Client: The target is carbon monoxide dehydrogenase from Sulfolobaceae, possibly one domain of it: MNEISGKEEIRDKEVAIKILGNKDNLLKCTPNVTKVEGNKFTAEMKMGPLQIELEGEIRDFQVLNNEVKNVIEVSGPGIIITINTNVKVEDKYVEWHASYDVRGPLSNAIRKTIDSKAKEVTKEIIACTLSLINVSNNS

My starting minibinder is: MTEKEKEKEAEKIIRKKTRKKYKKFKKMLKEQKKKGNVKEDEEEEVEEFGKILIYASFITELMAIGFDDWDYAQEIAEEVIEELQ

Structure prediction before any mutation:
Amino acid sequence: MNEISGKEEIRDKEVAIKILGNKDNLLKCTPNVTKVEGNKFTAEMKMGPLQIELEGEIRDFQVLNNEVKNVIEVSGPGIIITINTNVKVEDKYVEWHASYDVRGPLSNAIRKTIDSKAKEVTKEIIACTLSLINVSNNS
Amino acid sequence: MTEKEKEKEAEKIIRKKTRKKYKKFKKMLKEQKKKGNVKEDEEEEVEEFGKILIYASFITELMAIGFDDWDYAQEIAEEVIEELQ
């Protein structure tokens, strides 16, 4: 359960590549980001009134033809999460795939929470990103 | 420090930290429920997350004494939580 994938309709392939190829859009569309410094960011994971602070870094961000790949490493108390993402852009849709690995003393205890939050955050990122792609086509 | 001595010291750390933190957590949770910040259908997830934060609170101390049996540490913490419920 450490992989998520999907396929989403888009209006314009070239706009999608442009939007997805800009890592600032990824951070803008990531919920609860509180600070950004270059490729590094701070975010909060919230559950009701509780929150923990996470430190993240975008590594290996690549745009090759119609494909966008990245690696993000996120650190929290007793955990390190590595997220690998691949998006393939076609004429009328994108196919995306993400996998993540959770390590550290708390990895087993937090597994269900991470799996649930990964689904929630992914839905938010996708919805935000699609809005940017489909609205910014003004040319 | 022998393995038995590390286990004894780890258990002391875990029990003390868990008792203190869980009491504070339950008080905070009760107050947040009164304020409407925790819905009835969210309570179980908030409780689970609160326990994870308690486990995190003693990780550094256990590492400092060379204790790395995280499953055992969680079992001890859960025992204390059960006693306080």
């Amino acid at each position: 359960m450490n992989e998520i994938s999907g396929k989403e309709e888009i209006r314009d392939k070239e706009v999608a590549i442009k939007i997805l190829g800009n890592k600032d859009n990824l951070l803008k569309c990531t919920p609860n980001v509180t600070k950004v410094e270059g490729n590094k960011f701070t975010a909060e994971m919230k559950m009701g009134p509780l929150q923990i602070e996470l430190e993240g870094e975008i590594r290996d961000f690549q745009v090759l033809n119609n494909e966008v790949k990245n690696v993000i490493e996120v650190s929290g108390p007793g955990i390190i999460i590595t997220i690998n993402t691949n998006v393939k852009v076609e004429d009328k849709y994108v196919e995306w795939h993400a996998s993540y690995d959770v390590r550290g003393p708390l990895s087993n205890a937090i597994r269900k929470t991470i799996d649930s939050k990964a689904k929630e955050v992914t839905k938010e990122i996708i919805a935000c990103t699609l809005s940017l792609i489909n609205v910014s086509n003004n040319s | 420090m022998t393995e038995k001595e590390k286990e004894k010291e780890a258990e002391k750390i875990i029990r003390k930290k868990t008792r203190k933190k869980y009491k504070k957590f339950k008080k905070m949770l009760k107050e947040q429920k009164k304020k409407g910040n925790v819905k009835e259908d969210e309570e179980e997830e908030v409780e689970e997350f609160g326990k994870i934060l308690i486990y995190a609170s003693f990780i550094t101390e256990l590492m400092a004494i060379g204790f790395d049996d995280w499953d055992y540490a969680q079992e001890i913490a859960e025992e204390v939580i059960e006693e306080l419920q």

What is the site like?

Consultant: Largely hydrophobic. The target presents Met45, Met47, Leu50 and Ile52 on strands, with Gly48 and Pro49 in the turn. Nearby lie its loop residues Pro105 and Leu106 and helical Asn108, Ala109 and Ile110. The binder's second helix spans both patches, flanked by its first and third. All structures and binding changes here are computed, not measured.

Client: Is Leu53Tyr with Gln74Asp predicted to be enhancing, neutral or detrimental?

Consultant: Strongly detrimental. Binder Leu53, in the second helix, lies against target Leu50 and Ile52, while Gln74, in the third, grazes target Ala109. The mutant has no reliable pose, so its contacts cannot explain the loss. The starting design remains our template.

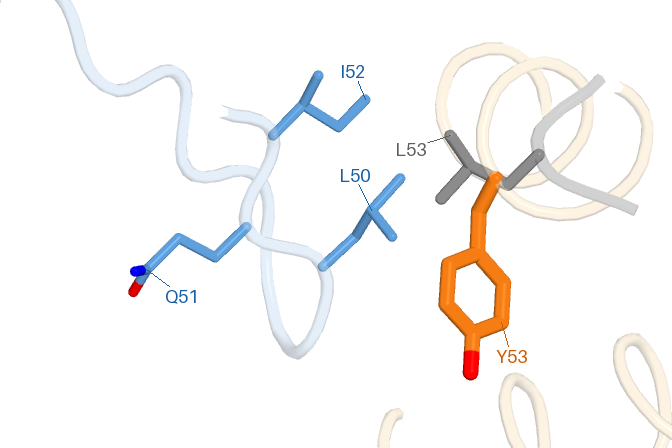
Leu53Tyr near target Leu50, Gln51 and Ile52, with the old side chain gray, the new one orange and the target blue. In every panel, a dashed line is a polar contact in that particular model; the description keeps to bonds found in a majority of the models.

Client: Good or bad for predicted binding: Met63Gln with Gln74Val?

Consultant: Good. Binder residue 63, previously free of lasting contacts, now brushes target Pro105. Val74 grazes target Ala109 as glutamine did, and binder Asp71 gains a hydrogen bond to target Asn108, though some strand packing slips. Valine may better suit the alanine's methyl group, but neither mutation is isolated. This becomes the template.

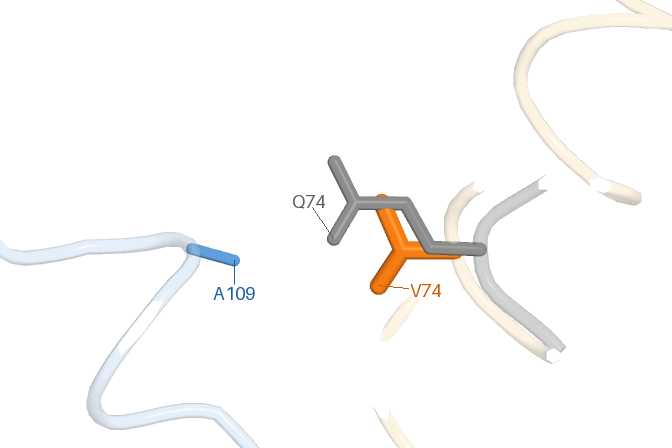
Gln74Val beside target Ala109.

Client: What net effect is expected from Phe25Met, Glu45Val, Leu53Tyr and Ile59Ser?

Consultant: A net loss. Binder residues 25 and 45 let go of target Leu50 and Met47, respectively, and Ser59 keeps target Pro105 but loses Leu106. Tyr53 reaches target Pro77 and hydrogen-bonds to the Gln51 backbone as the pose shifts. The new contacts apparently cannot replace the lost packing. The template stands.

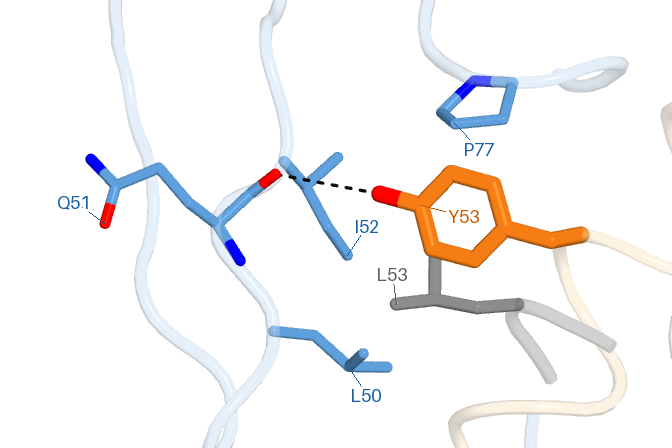
Leu53Tyr among target Leu50, Gln51, Ile52 and Pro77.

Client: Should Phe49His with Ile52Met let the binder engage the target more strongly?

Consultant: No, much less strongly, by prediction. Binder Phe49 covers target Met45, Met47, Leu50 and Ile52, whereas histidine keeps only Met47 and Ile52. Binder Met52 still meets target Ile110. I suspect the smaller, more polar ring covers this oily patch poorly.

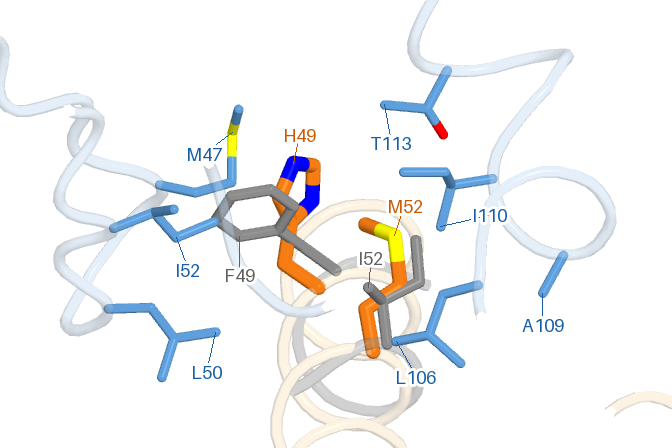
Phe49His and Ile52Met with target Met47, Leu50, Ile52 and Ile110.

Client: How would you classify the computed effect of Phe49Leu with Ile59Tyr?

Consultant: Severely detrimental. The template's Phe49 rests on the target strands and its Ile59 on target Pro105 and Leu106, so both patches are affected. With no trustworthy pose, I cannot say which matters more.

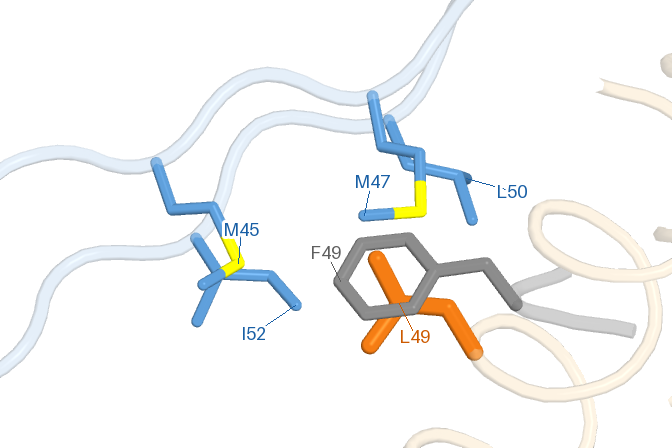
Phe49Leu near target Met45, Met47, Leu50 and Ile52.

Client: Is Ile59Val with Asp71Gly expected to be good or bad?

Consultant: Bad. Binder Val59 retains target Pro105 and Leu106, but Gly71 loses the hydrogen bond to target Asn108. Glycine also tends to loosen helices. Either could outweigh the packing gained elsewhere, though the shorter valine may contribute too.

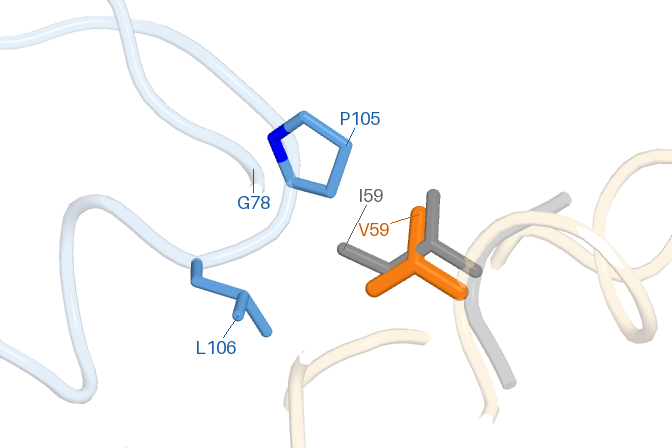
Ile59Val beside target Gly78, Pro105 and Leu106.

Client: What is the predicted net effect of giving the template Phe49Lys and Glu78Asp?

Consultant: A large net loss. Binder Lys49 retains target Met47 and Ile52 but gives up Met45 and Leu50. Binder residue 78, in the third helix, has no lasting contact either way. The likely cause is replacing a broad ring with a thin, charged chain on a hydrophobic surface.

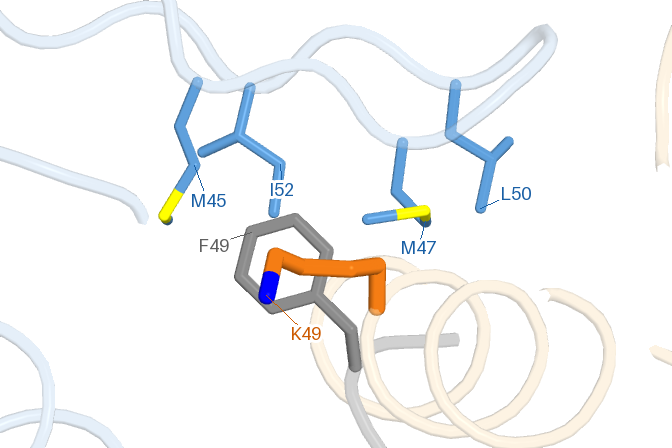
Phe49Lys with target Met45, Met47, Leu50 and Ile52.

Client: Will Lys21Gln, Ile52Leu, Ile59Leu and Gln63Ile strengthen modelled binding?

Consultant: No, they weaken it greatly. In the template, Lys21 is off the interface, Ile52 meets target Ile110, Ile59 meets target Pro105 and Leu106, and Gln63 skims that proline. Leucine branches differently from isoleucine, which may matter, but no dependable pose emerges to show the cause.

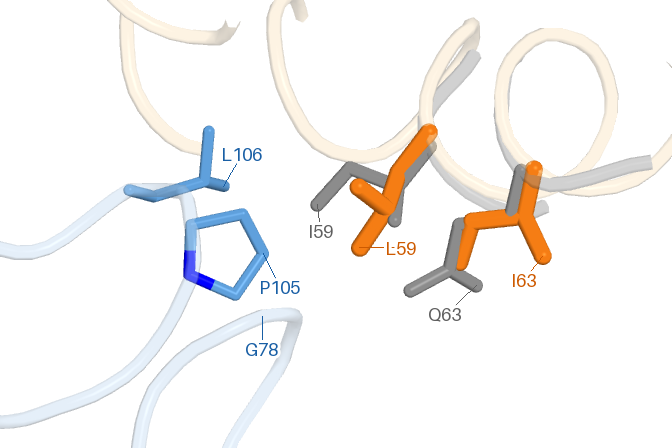
Ile59Leu and Gln63Ile near target Gly78, Pro105 and Leu106.

Client: Is Ile52Val with Leu53Ile computed as enhancing, neutral or detrimental?

Consultant: Neutral. Binder Val52 keeps target Ile110, and binder Ile53 keeps target Ile52 while adding Leu50. Both remain compact and hydrophobic, which probably explains the tolerance. The template is unchanged.

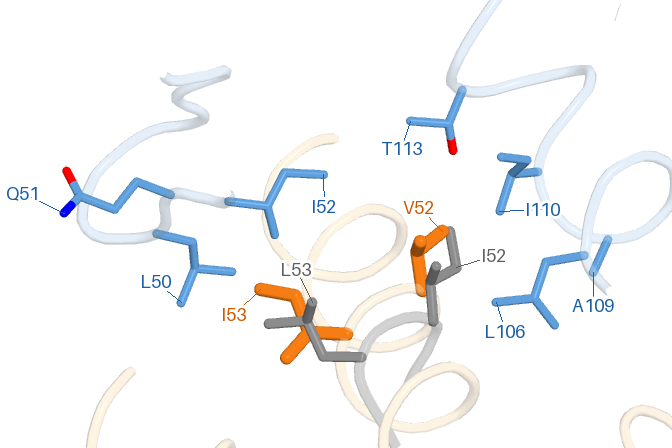
Ile52Val and Leu53Ile with target Leu50, Ile52 and Ile110.

Client: Good or bad in the model: Glu7Lys with Arg15Lys?

Consultant: Neither. Both lie in the binder's first helix without lasting target contacts before or after, so even the charge reversal seems to go unnoticed. Neither is kept.

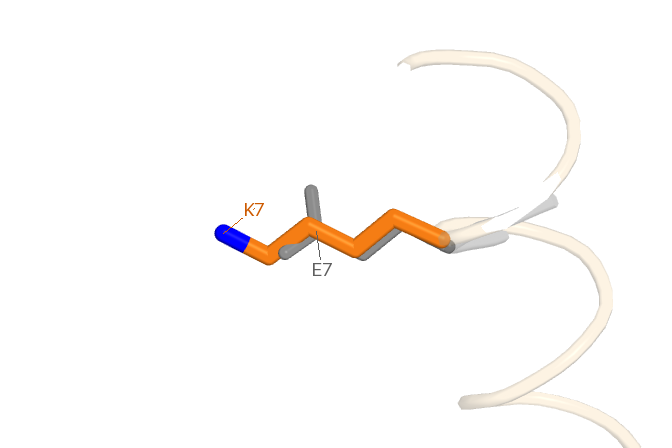
Glu7Lys, with no target residue close enough to draw.

Client: What net effect is predicted for Val46Tyr?

Consultant: A net gain. Binder Val46, in the second helix, touches target Met47, Pro49 and Leu50. Tyrosine lies against Met47 and Gly48 and hydrogen-bonds to the Gly48 backbone, while binder Phe49 extends to target Lys46 and Gln51. Glycine leaves the backbone exposed, plausibly suiting a flat ring. This lone mutation earns the credit and joins the template.

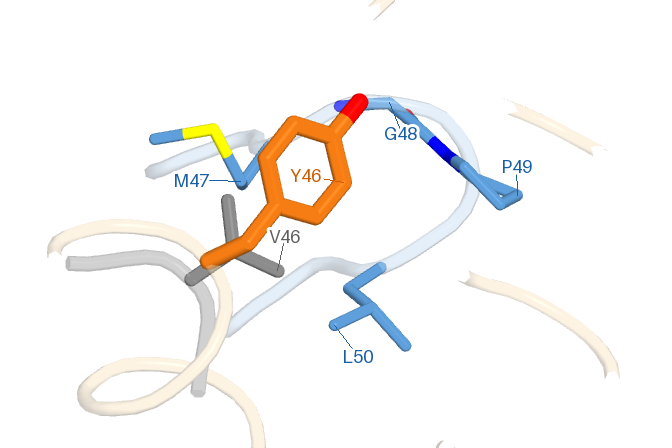
Val46Tyr beside target Met47, Gly48, Pro49 and Leu50.

Client: Should Glu48Ser, Phe49Met, Leu53Gln and Asp71Gln tighten the interaction?

Consultant: No, it is predicted to be far weaker. Binder Ser48 skims target Thr113 as glutamate did, and Met49 keeps most of the ring's partners. Binder Gln53 trades hydrophobic packing for a hydrogen bond to the target's Gln51 backbone, and Gln71 loses target Asn108. A backbone bond seems poor compensation, although the blame cannot be divided.

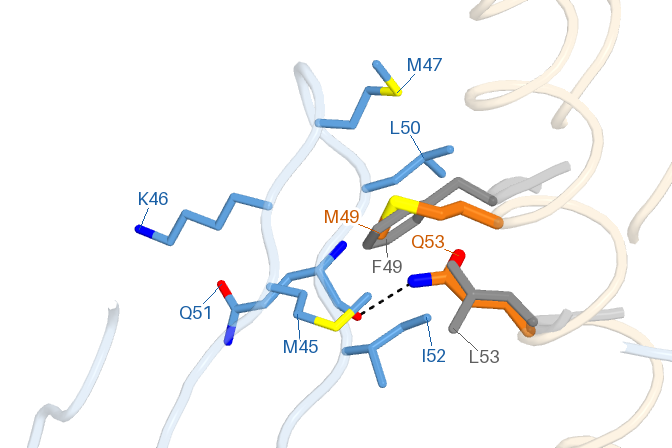
Phe49Met and Leu53Gln with target Met45, Met47, Leu50, Gln51 and Ile52.

Client: How do the predictions classify Glu45Asp, Tyr55Leu, Trp70Tyr and Asp71Ser?

Consultant: Strongly detrimental. Binder Asp45 only grazes target Met47, Leu55 keeps target Leu106 but loses Ala109, and Ser71 drops the bond to target Asn108. Binder Tyr70 still meets target Pro105. Every side chain shrinks, so the losses may add up.

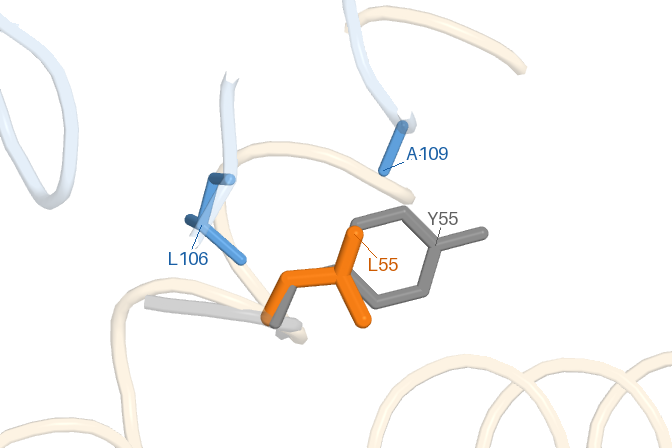
Tyr55Leu beside target Leu106 and Ala109.

Client: Good or bad for computed binding: Glu45Lys, Leu53Gly, Ala56Asn and Asp71Glu?

Consultant: Very bad. Binder Gly53 loses leucine's packing, and Glu71 misses target Asn108. The pose shifts, with binder Lys45 adding target Ala109 and Ile110, Asn56 settling on target Leu54, and Tyr46 leaving target Gly48. Removing leucine's bulk may help unseat the helix.

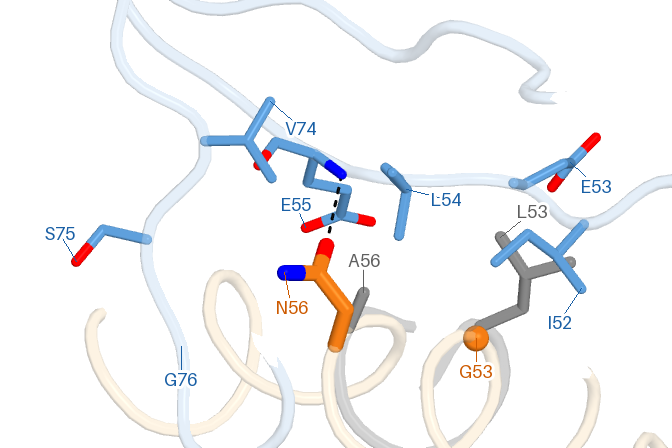
Ala56Asn and Leu53Gly near target Ile52, Glu53 and Leu54, with the old binder laid onto the new pose.

Client: What is the expected net effect of Leu53Asp?

Consultant: A net loss. Binder Leu53 packs against target Leu50 and Ile52, but aspartate merely brushes Leu50. Binder Glu45 gains a salt bridge to target Lys117, while Asp71 loses its hydrogen bond. This single mutation suggests that a short, charged side chain cannot replace hydrophobic contact here.

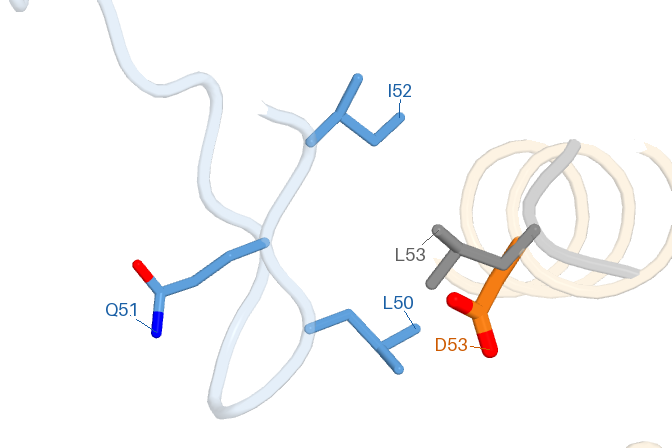
Leu53Asp beside target Leu50, Gln51 and Ile52.

Client: Will Tyr46Val with Gln63Glu make the modelled binder engage more strongly?

Consultant: No, far less strongly. Binder Val46 touches target Met47 and Leu50 but gives up both packing and hydrogen bonding at Gly48. Binder Glu63 loses its light touch on target Pro105. This fits tyrosine's earlier benefit, though the new charge may also cost something.

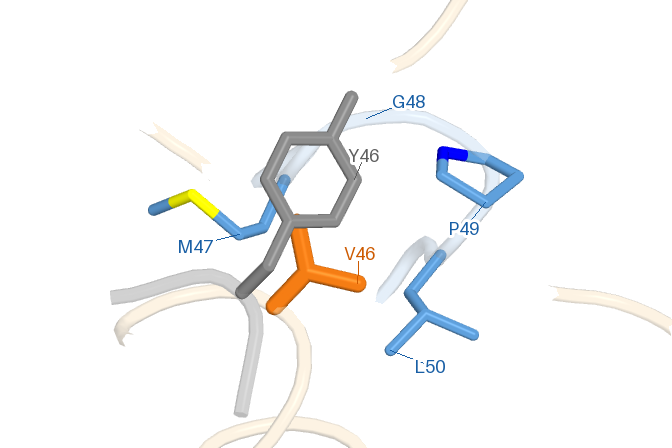
Tyr46Val beside target Met47, Gly48, Pro49 and Leu50.

Client: Are Gln32Glu, Lys51Arg, Phe67Tyr and Glu78Asp together predicted to be enhancing, neutral or detrimental?

Consultant: Enhancing. Binder Glu32, in the first helix, rests on target Pro49 as glutamine did, and the other three positions have no lasting contacts before or after. The contacts do not explain the gain. Binder Tyr46 even loses its hydrogen bond to target Gly48, so its packing may matter more than that bond. All four enter the template.

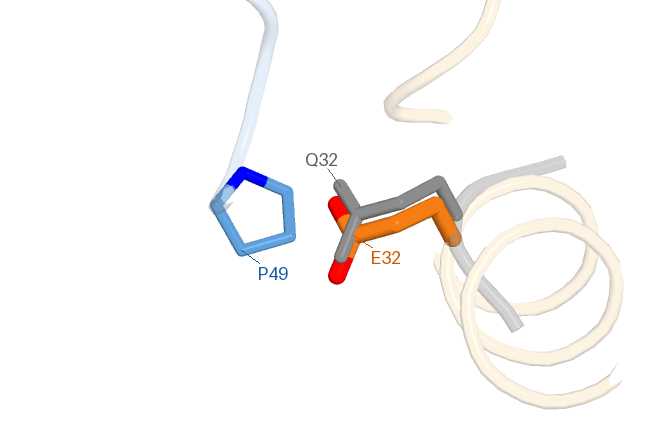
Gln32Glu beside target Pro49.

Client: Which design is best overall?

Consultant: That template, with far better predicted binding than the start and a confidently modelled interface. It carries Gln32Glu, Val46Tyr, Lys51Arg, Met63Gln, Phe67Tyr, Gln74Val and Glu78Asp: MTEKEKEKEAEKIIRKKTRKKYKKFKKMLKEEKKKGNVKEDEEEEYEEFGRILIYASFITELQAIGYDDWDYAVEIADEVIEELQ

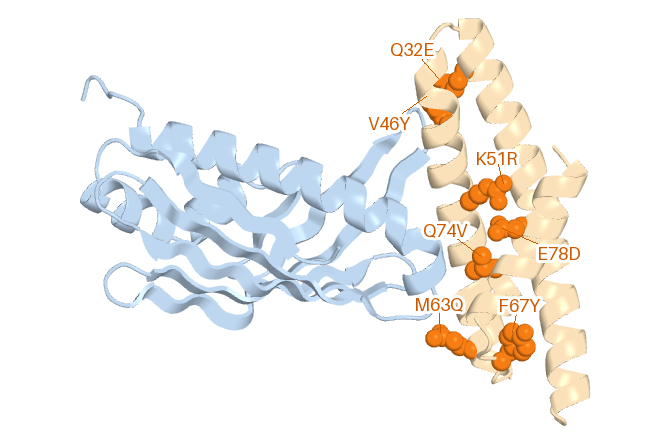
The final complex, with the target pale blue, the binder pale orange and the side chains that differ from the start as orange spheres.

Client: What does this target want from a binder?

Consultant: The predictions favor hydrophobic coverage of both patches. On the strand side, that means binder Phe49 across target Met45, Met47, Leu50 and Ile52, binder Tyr46 against target Met47 and Gly48, and leucine or isoleucine at binder position 53. Binder Phe25 and Met28 help cover target Leu50.

On the other side, they favor isoleucine or valine at binder position 52 against target Ile110, with binder Tyr55, Ile59, Trp70 and Val74 covering target Pro105, Leu106 and Ala109. Binder Asp71 supplies a hydrogen bond to target Asn108 that none of its replacements keeps.

They disfavor replacing binder Phe49 or Asp71, returning position 46 to valine, and putting glycine, tyrosine or polar side chains at 53. Only positions 46 and 53 are tested singly, so the other preferences are inferred from combined mutations and modelled contacts.